# Nanobody design against an archaeal MoaD family protein

The target is a MoaD family protein from Archaea, possibly a single domain of it: MTSIVFRTFGNISAITKQNQMSMEFEGCTAEDFLNKLIEEFGEDMKKILFPGGSLSDLIFILINGRNIEGLEGLETKIKDGDTVSVLPMTAGG

The starting nanobody (VHH), numbered sequentially along its chain, was: DVQLQESGGGLVQAGGSLRLSCAASGSLDDIIAFGWWRQAPGKEREFVARILRDGVSRLADSVKGRFTISIDSAENTLALQMNRLKPEDTAVYYCFAFDEEEYWGQGTQVTVSS

Here is the predicted structure of the unmutated complex.
Amino acid sequence: MTSIVFRTFGNISAITKQNQMSMEFEGCTAEDFLNKLIEEFGEDMKKILFPGGSLSDLIFILINGRNIEGLEGLETKIKDGDTVSVLPMTAGG
Amino acid sequence: DVQLQESGGGLVQAGGSLRLSCAASGSLDDIIAFGWWRQAPGKEREFVARILRDGVSRLADSVKGRFTISIDSAENTLALQMNRLKPEDTAVYYCFAFDEEEYWGQGTQVTVSS
């Protein structure tokens, strides 16, 4: 079990009804965490994160402020106590 | 605070090329990504391209192979090289920057005539 602080923004916060929450998930990667988000919040979360089956171009995932695209992508390791932010680009809308 | 100014838009014939520039100023140290969106008349804004500080970029499928995004860190300028332009590329192109908030330029018109 990996224990983290999950920060939400934009339409993600509309689904979670919170802008920050503690979460635990099995595994250790960004992908494992995103799978947990889909398990917890269902199809609405899945459509935002994986609209075509791969991670949306409109979503940034930061681990302690670092974008996973500059790390190991979905295989990036998450440690206990990390802050994970999921940031949607909404195009002003 | 972040300020963005686009330039390089204009009228071009189909098959031609344009290079858009975006000058960035202000508090840039925390910016996660720079990029371009576009909006054609009667349509919603559409993602075009984005680039991270380390040069990792992503382009929309509709422009892959034709457009290139780059950043000149020394000049704090973002560029979009647009080749093999089509009439459907006609839109207002917006520079954007992102640091958990979205910052937008005023837009520059690109018109591709057939």

All structures and binding effects described here were computed, and none was measured.

## Round 1: V56→I

Swapping V56→I in CDR2 left predicted binding essentially unchanged. Valine only grazed the target's helix residue E69, while the slightly larger isoleucine packed against it. Elsewhere, binder I32 lost contact with target L62. The starting design remained the parent sequence.

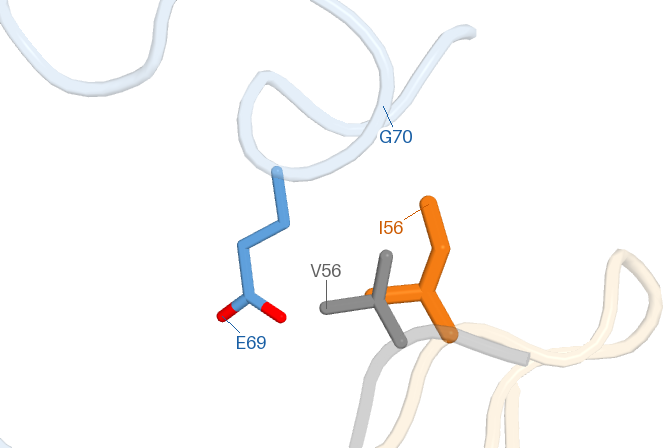
V56→I beside target E69 and G70, with the old side chain in gray, the new one in orange and target residues in blue. Here and below, any dashes link polar atoms that lie close in one sampled model; only those that persist from model to model count as bonds in the text.

## Round 2: I32→K + L52→Y + E100→M

This variant, with a swap in each CDR, was predicted to bind worse and was dropped. It could not be placed reliably on the target. In the parent, I32 lay on target F60 and L62, L52 lay on N67 and E69, and E100 formed a salt bridge with R7 while touching F9 and L87. Putting a charge on a hydrophobic patch or removing the salt bridge could each have been costly, but their effects were not separated.

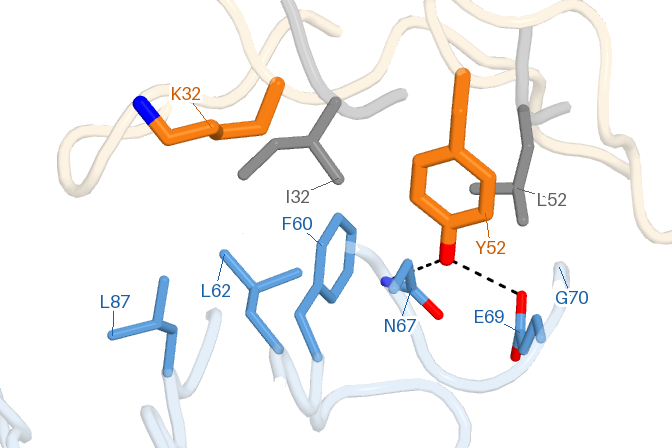
L52→Y and I32→K, with target F60, L62, N67 and E69.

## Round 3: L52→W

Predicted binding was about the same with L52→W in CDR2. Leucine had packed against target N67 and E69. Tryptophan kept N67, reached the strand residues F60 and L62, and hydrogen-bonded to E69.

Nearby, binder V56 gained target G70, and binder R58 shifted its packing from D57 to E69. However, binder I32 lost L62 and A33 lost F60, so the large ring may simply have taken over surface that CDR1 already covered. The swap was not kept.

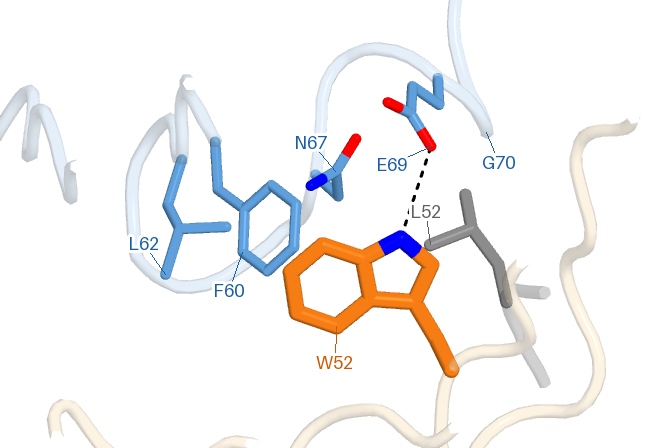
L52→W among target F60, L62, N67 and E69.

## Round 4: L52→I + F96→V + F98→H

Together, these swaps in CDR2 and CDR3 were computed to be roughly neutral. I52 touched target N67 and E69 as leucine had. V96 gave up the phenylalanine's contact with target M89, and H98 held F60 and M89 but not L87.

Binder W37 picked up M89 and binder D54 formed a salt bridge with target R66, while binder E102 lost its hydrogen bond to the A91 backbone. The gains may have offset the smaller hydrophobic side chains. The parent sequence stayed as it was.

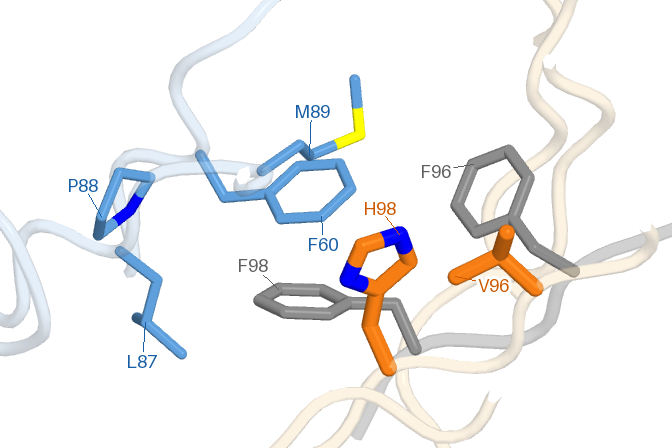
F98→H and F96→V near target F60, L87, P88 and M89.

## Round 5: I32→L + R58→Q + F96→Y

The combination was computed to be strongly unfavorable and was discarded. No dependable complex emerged. In the parent, I32 covered target F60 and L62, R58 in CDR2 paired with target D57, and F96 rested on M89. Glutamine cannot supply arginine's charge, although the altered branching at 32 or the added hydroxyl at 96 could also have contributed.

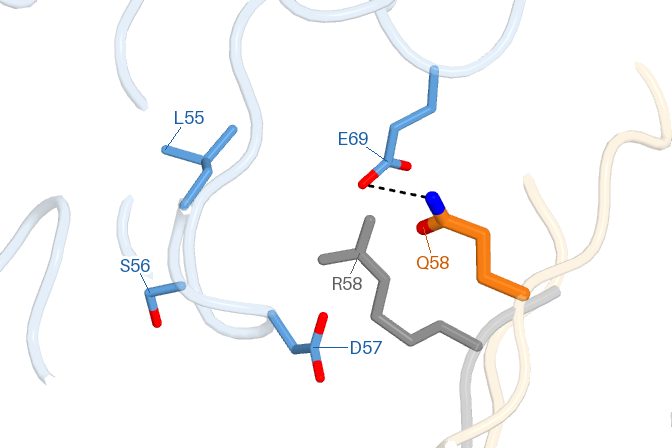
R58→Q near target L55, S56, D57 and E69.

## Round 6: E101→R

With E101→R in CDR3, the nanobody was predicted to bind better, and this became the parent sequence. Neither glutamate nor arginine touched the target consistently. Binder V56 gained contact with target G70 and framework W104 with M89, while binder R58 stopped packing on D57 but kept the salt bridge.

These shifts offered no clear explanation. The swap broke up a run of glutamates at binder positions 100 to 102, so it may have eased repulsion within the loop or with the acidic target.

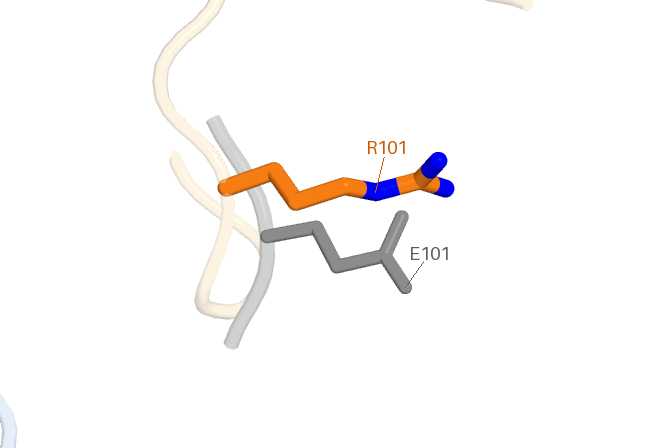
E101→R, with no target residue close enough to be drawn.

## Round 7: V56→I

On the parent carrying R101, V56→I was computed to be unfavorable and was set aside. Valine now sat against target G70, whereas isoleucine packed on E69. Binder F47 gained target L58, but binder R50 lost a hydrogen bond to the D57 backbone, and binder E102 and W104 both came off M89.

The same swap had been neutral in round 1, which suggested that its effect depended on how the rest of the nanobody was seated.

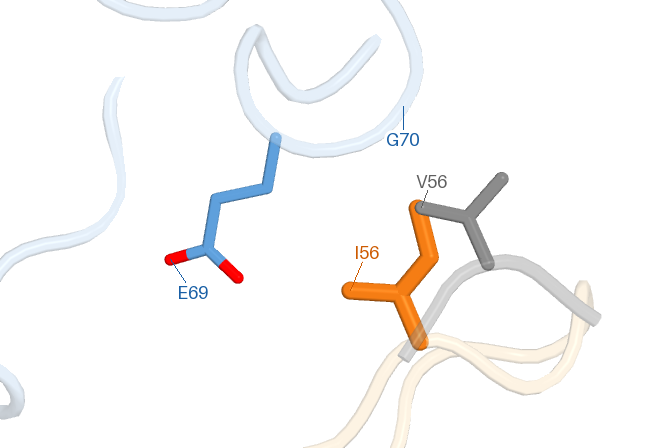
V56→I next to target E69 and G70.

## Round 8: R50→G + R58→T + F96→S

Predicted binding was far worse for these swaps, which were not carried forward. The complex could not be modelled with confidence. The parent's R50, in CDR2, formed a salt bridge with target E69, packed on F60 and hydrogen-bonded to the D57 backbone. R58 paired with the D57 side chain, and F96 covered M89. Small, uncharged replacements probably gave up too much charge pairing and packing at once.

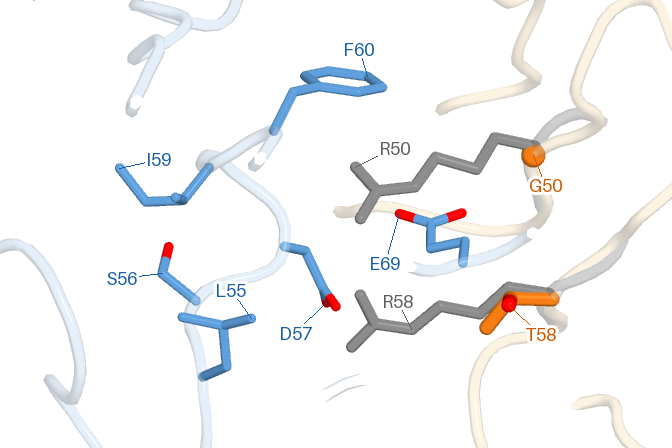
R58→T and R50→G, laid onto the earlier design's pose, near target D57, F60 and E69.

## Round 9: F34→Y

The CDR1 swap F34→Y was predicted to bind worse and was dropped. Neither ring made a lasting contact with the target, though binder V56 lost target G70 and binder W104 lost M89. This position usually faces the nanobody's core, where an added hydroxyl might disturb the loop's support, but the contacts did not establish a cause.

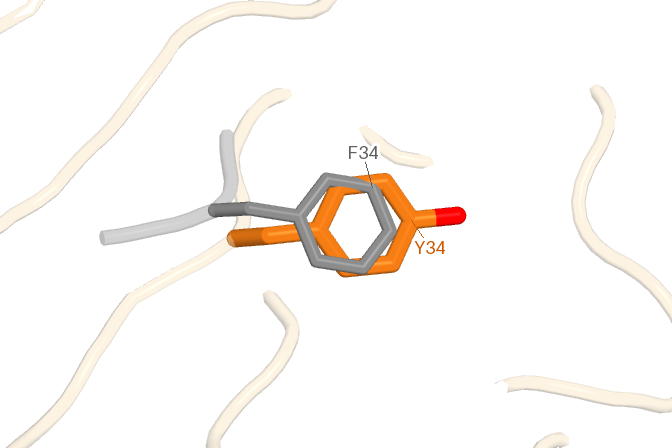
F34→Y, with no target residue near enough to show.

## Round 10: S57→A

S57→A in CDR2 was computed to be unfavorable, so serine stayed. Neither residue engaged the target steadily. Binder F47, R58 and F98 gained packing on target L58, D57 and F9, respectively, while the binder's V56 and W104 lost G70 and M89. This exchange did not account for the result, and the serine hydroxyl may instead have helped to shape CDR2.

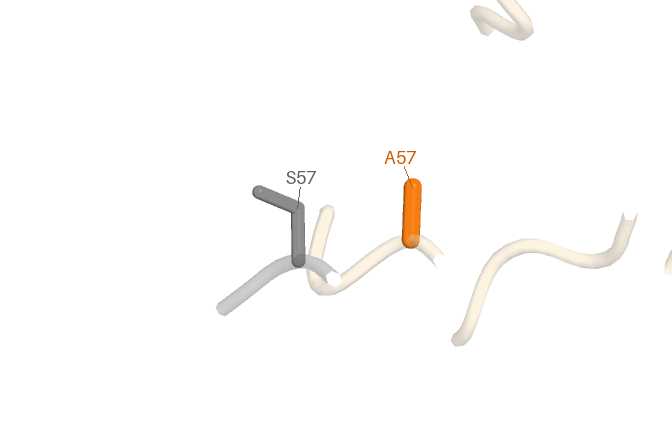
S57→A, with no target residue within drawing range.

## Round 11: R50→H + E100→L + E102→W

This set was predicted to bind much worse and was discarded. It yielded no trustworthy pose. The swaps removed the charges that paired binder R50 with target E69 and binder E100 with R7. They also replaced E102 in CDR3, which hydrogen-bonded to the backbone of T90, A91 and G92 in the target's tail. So much polar pairing was probably hard to replace, though no single swap could be blamed.

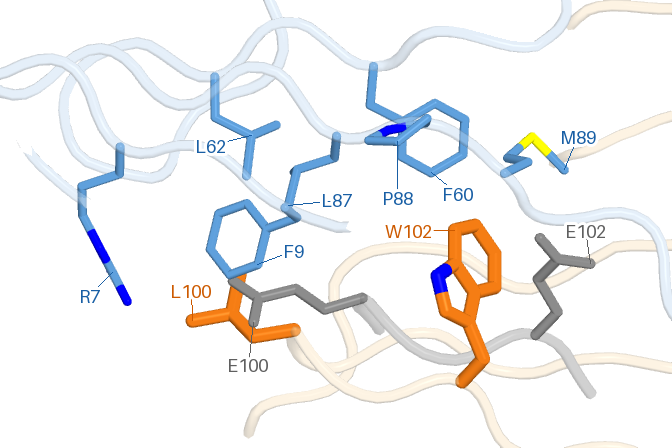
E102→W and E100→L, with target R7, F9, L87 and M89.

## Round 12: F96→L

Predicted binding worsened with F96→L in CDR3, and the parent sequence was retained. Leucine still packed on target M89. Binder W37 gained M89, L52 gained F60 and F98 gained P88, while binder V56 and W104 lost G70 and M89. A flat aromatic ring may fit against methionine better than a branched chain does, a difference that the mere presence of a contact would miss.

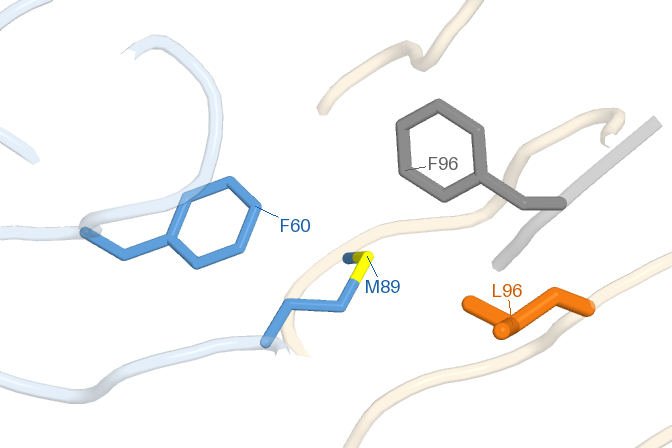
F96→L beside target F60 and M89.

## Round 13: E102→H

The CDR3 swap E102→H was computed to be unfavorable and was not kept. Glutamate had packed on target M89 and T90, hydrogen-bonded to T90, and bound the backbone from T90 to G92. Histidine kept only the bond to the T90 backbone and touched G93.

Binder W37 gained T90 and F47 gained L58 and M89. However, binder R50 lost its bond to the D57 backbone, V56 lost G70 and W104 lost M89. The rigid ring may have suited the tail poorly, preserving neither glutamate's bonding network nor its packing on M89.

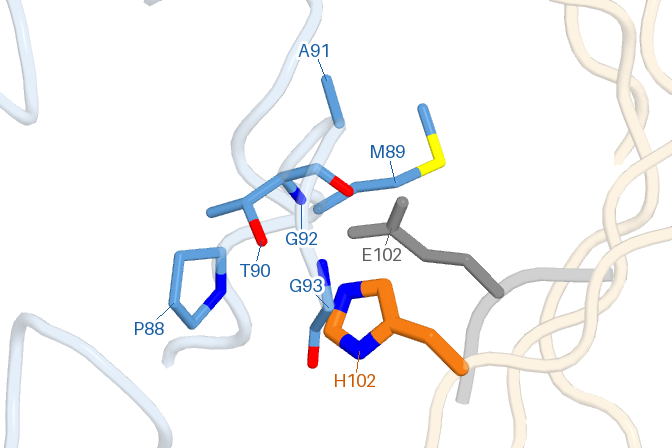
E102→H along the target's tail, from P88 to G93.

## Round 14: I32→V + R58→E + E100→D

These swaps were computed to be highly unfavorable and were dropped. No convincing binding arrangement was found. R58→E put a negative charge where the parent paired with target D57, making repulsion a likely contributor. Valine also offered less surface to target F60 and L62, and aspartate had a shorter reach toward R7, so the charge reversal was not the only candidate.

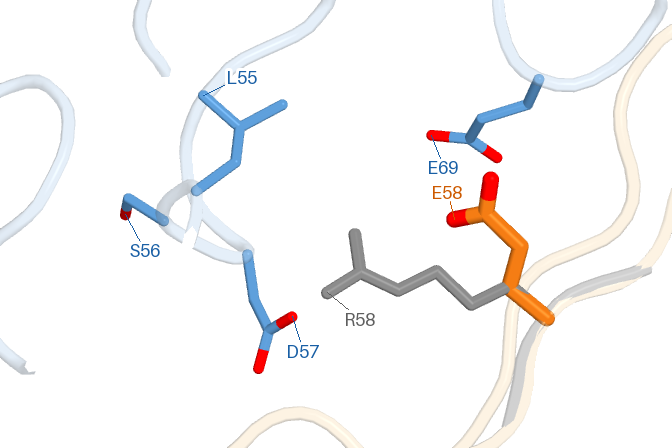
R58→E, laid onto the earlier design's pose, near target S56, D57 and E69.

## Round 15: F96→N

With F96→N, the nanobody was predicted to bind worse, and phenylalanine stayed. The small, polar asparagine hardly reached target M89. Binder W37, F47 and L52 gained target T90, L58 and F60, respectively, while binder I32 lost L62, F47 lost D57 and V56 lost G70.

Alongside round 12, this suggested a preference for phenylalanine's broad hydrophobic face. Valine had been tolerated in round 4, but with other swaps that may have compensated.

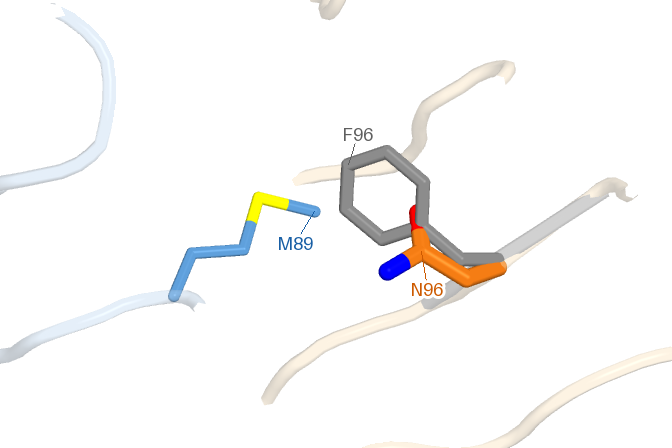
F96→N beside target M89, with the old binder laid onto the new pose.

## Round 16: F96→G + F98→Y + E100→D

Predicted binding fell sharply with these CDR3 swaps, and none was kept. The variant had no reliable pose. Glycine removed the ring that covered target M89, tyrosine added a hydroxyl where F98 met F60, L87 and M89, and aspartate shortened the partner for R7. Any of these could have disrupted the loop's fit.

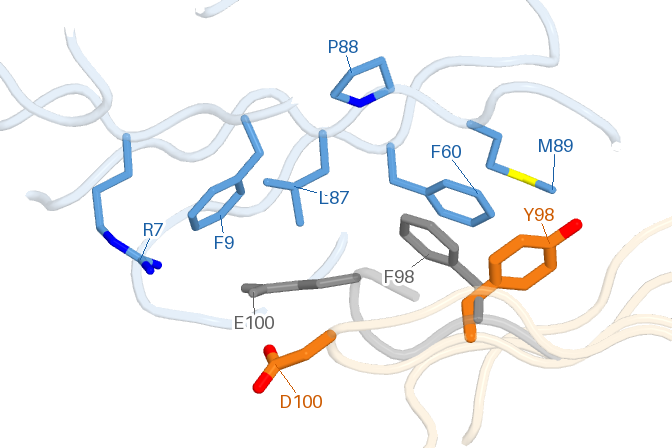
F98→Y and E100→D, laid onto the earlier design's pose, with target R7, F9, F60, L87 and M89.

## Round 17: L52→I + R53→P + E102→M

This combination was computed to be favorable and became the parent sequence. In CDR2, I52 kept target E69 but lost N67, and P53, like the arginine before it, had no steady target contact. In CDR3, M102 packed on target M89 and gave up all of glutamate's hydrogen bonds to the tail. Binder W37 gained T90, F47 gained L58 and R58 regained packing on D57.

Proline may have stiffened CDR2, and flexible, nonpolar methionine may have suited M89, but no swap was tested alone. Binder V56 and W104 lost G70 and M89 here too, so those losses were a weak explanation for earlier setbacks.

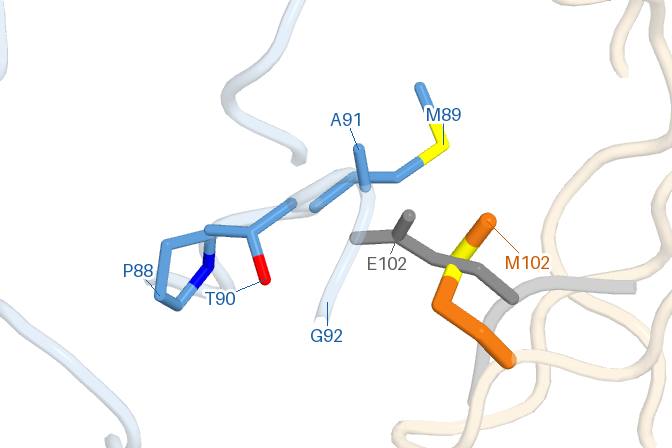
E102→M near target P88, M89, T90, A91 and G92.

## The resulting design

The best design carried L52→I + R53→P + E101→R + E102→M: DVQLQESGGGLVQAGGSLRLSCAASGSLDDIIAFGWWRQAPGKEREFVARIIPDGVSRLADSVKGRFTISIDSAENTLALQMNRLKPEDTAVYYCFAFDERMYWGQGTQVTVSS

It was predicted to bind far better than the starting nanobody, with moderate confidence in the modelled interface.

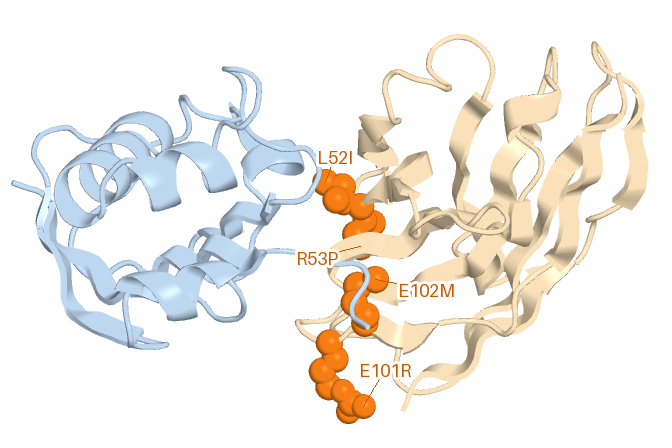
The final complex, with the target in pale blue, the binder in pale orange and side chains that differ from the start as orange spheres.

## What the predictions favor against this target

The predictions favored hydrophobic cover over target F60, L62, L87 and M89. Binder I32 and A33 supplied it from CDR1, and F96, F98 and M102 from CDR3, with phenylalanine preferred at 96 in single swaps. Framework W37, R45, F47 and W104 extended the interface across target D57, L58 and the tail from M89 to A91.

Around that patch, the favored design had complementary charges, with binder R50 against target E69 and binder E100 against R7. Binder R58 lay on target D57, though without its earlier salt bridge. Every variant that altered R50, R58 or E100 was predicted to bind worse, but each carried other swaps, so their individual importance remained an inference.

Arginine at binder position 101 was the only swap computed to help on its own, despite having no steady target contact. Isoleucine at 52, proline at 53 and methionine at 102 were supported as a set, and hydrogen bonds from 102 to the tail appeared dispensable in that setting.

The predictions argued against leucine or asparagine at binder position 96, histidine at 102, tyrosine at 34 and alanine at 57. Extra bulk brought no computed benefit, whether as tryptophan at 52 or isoleucine at 56, and added contacts alone were a poor guide to predicted binding.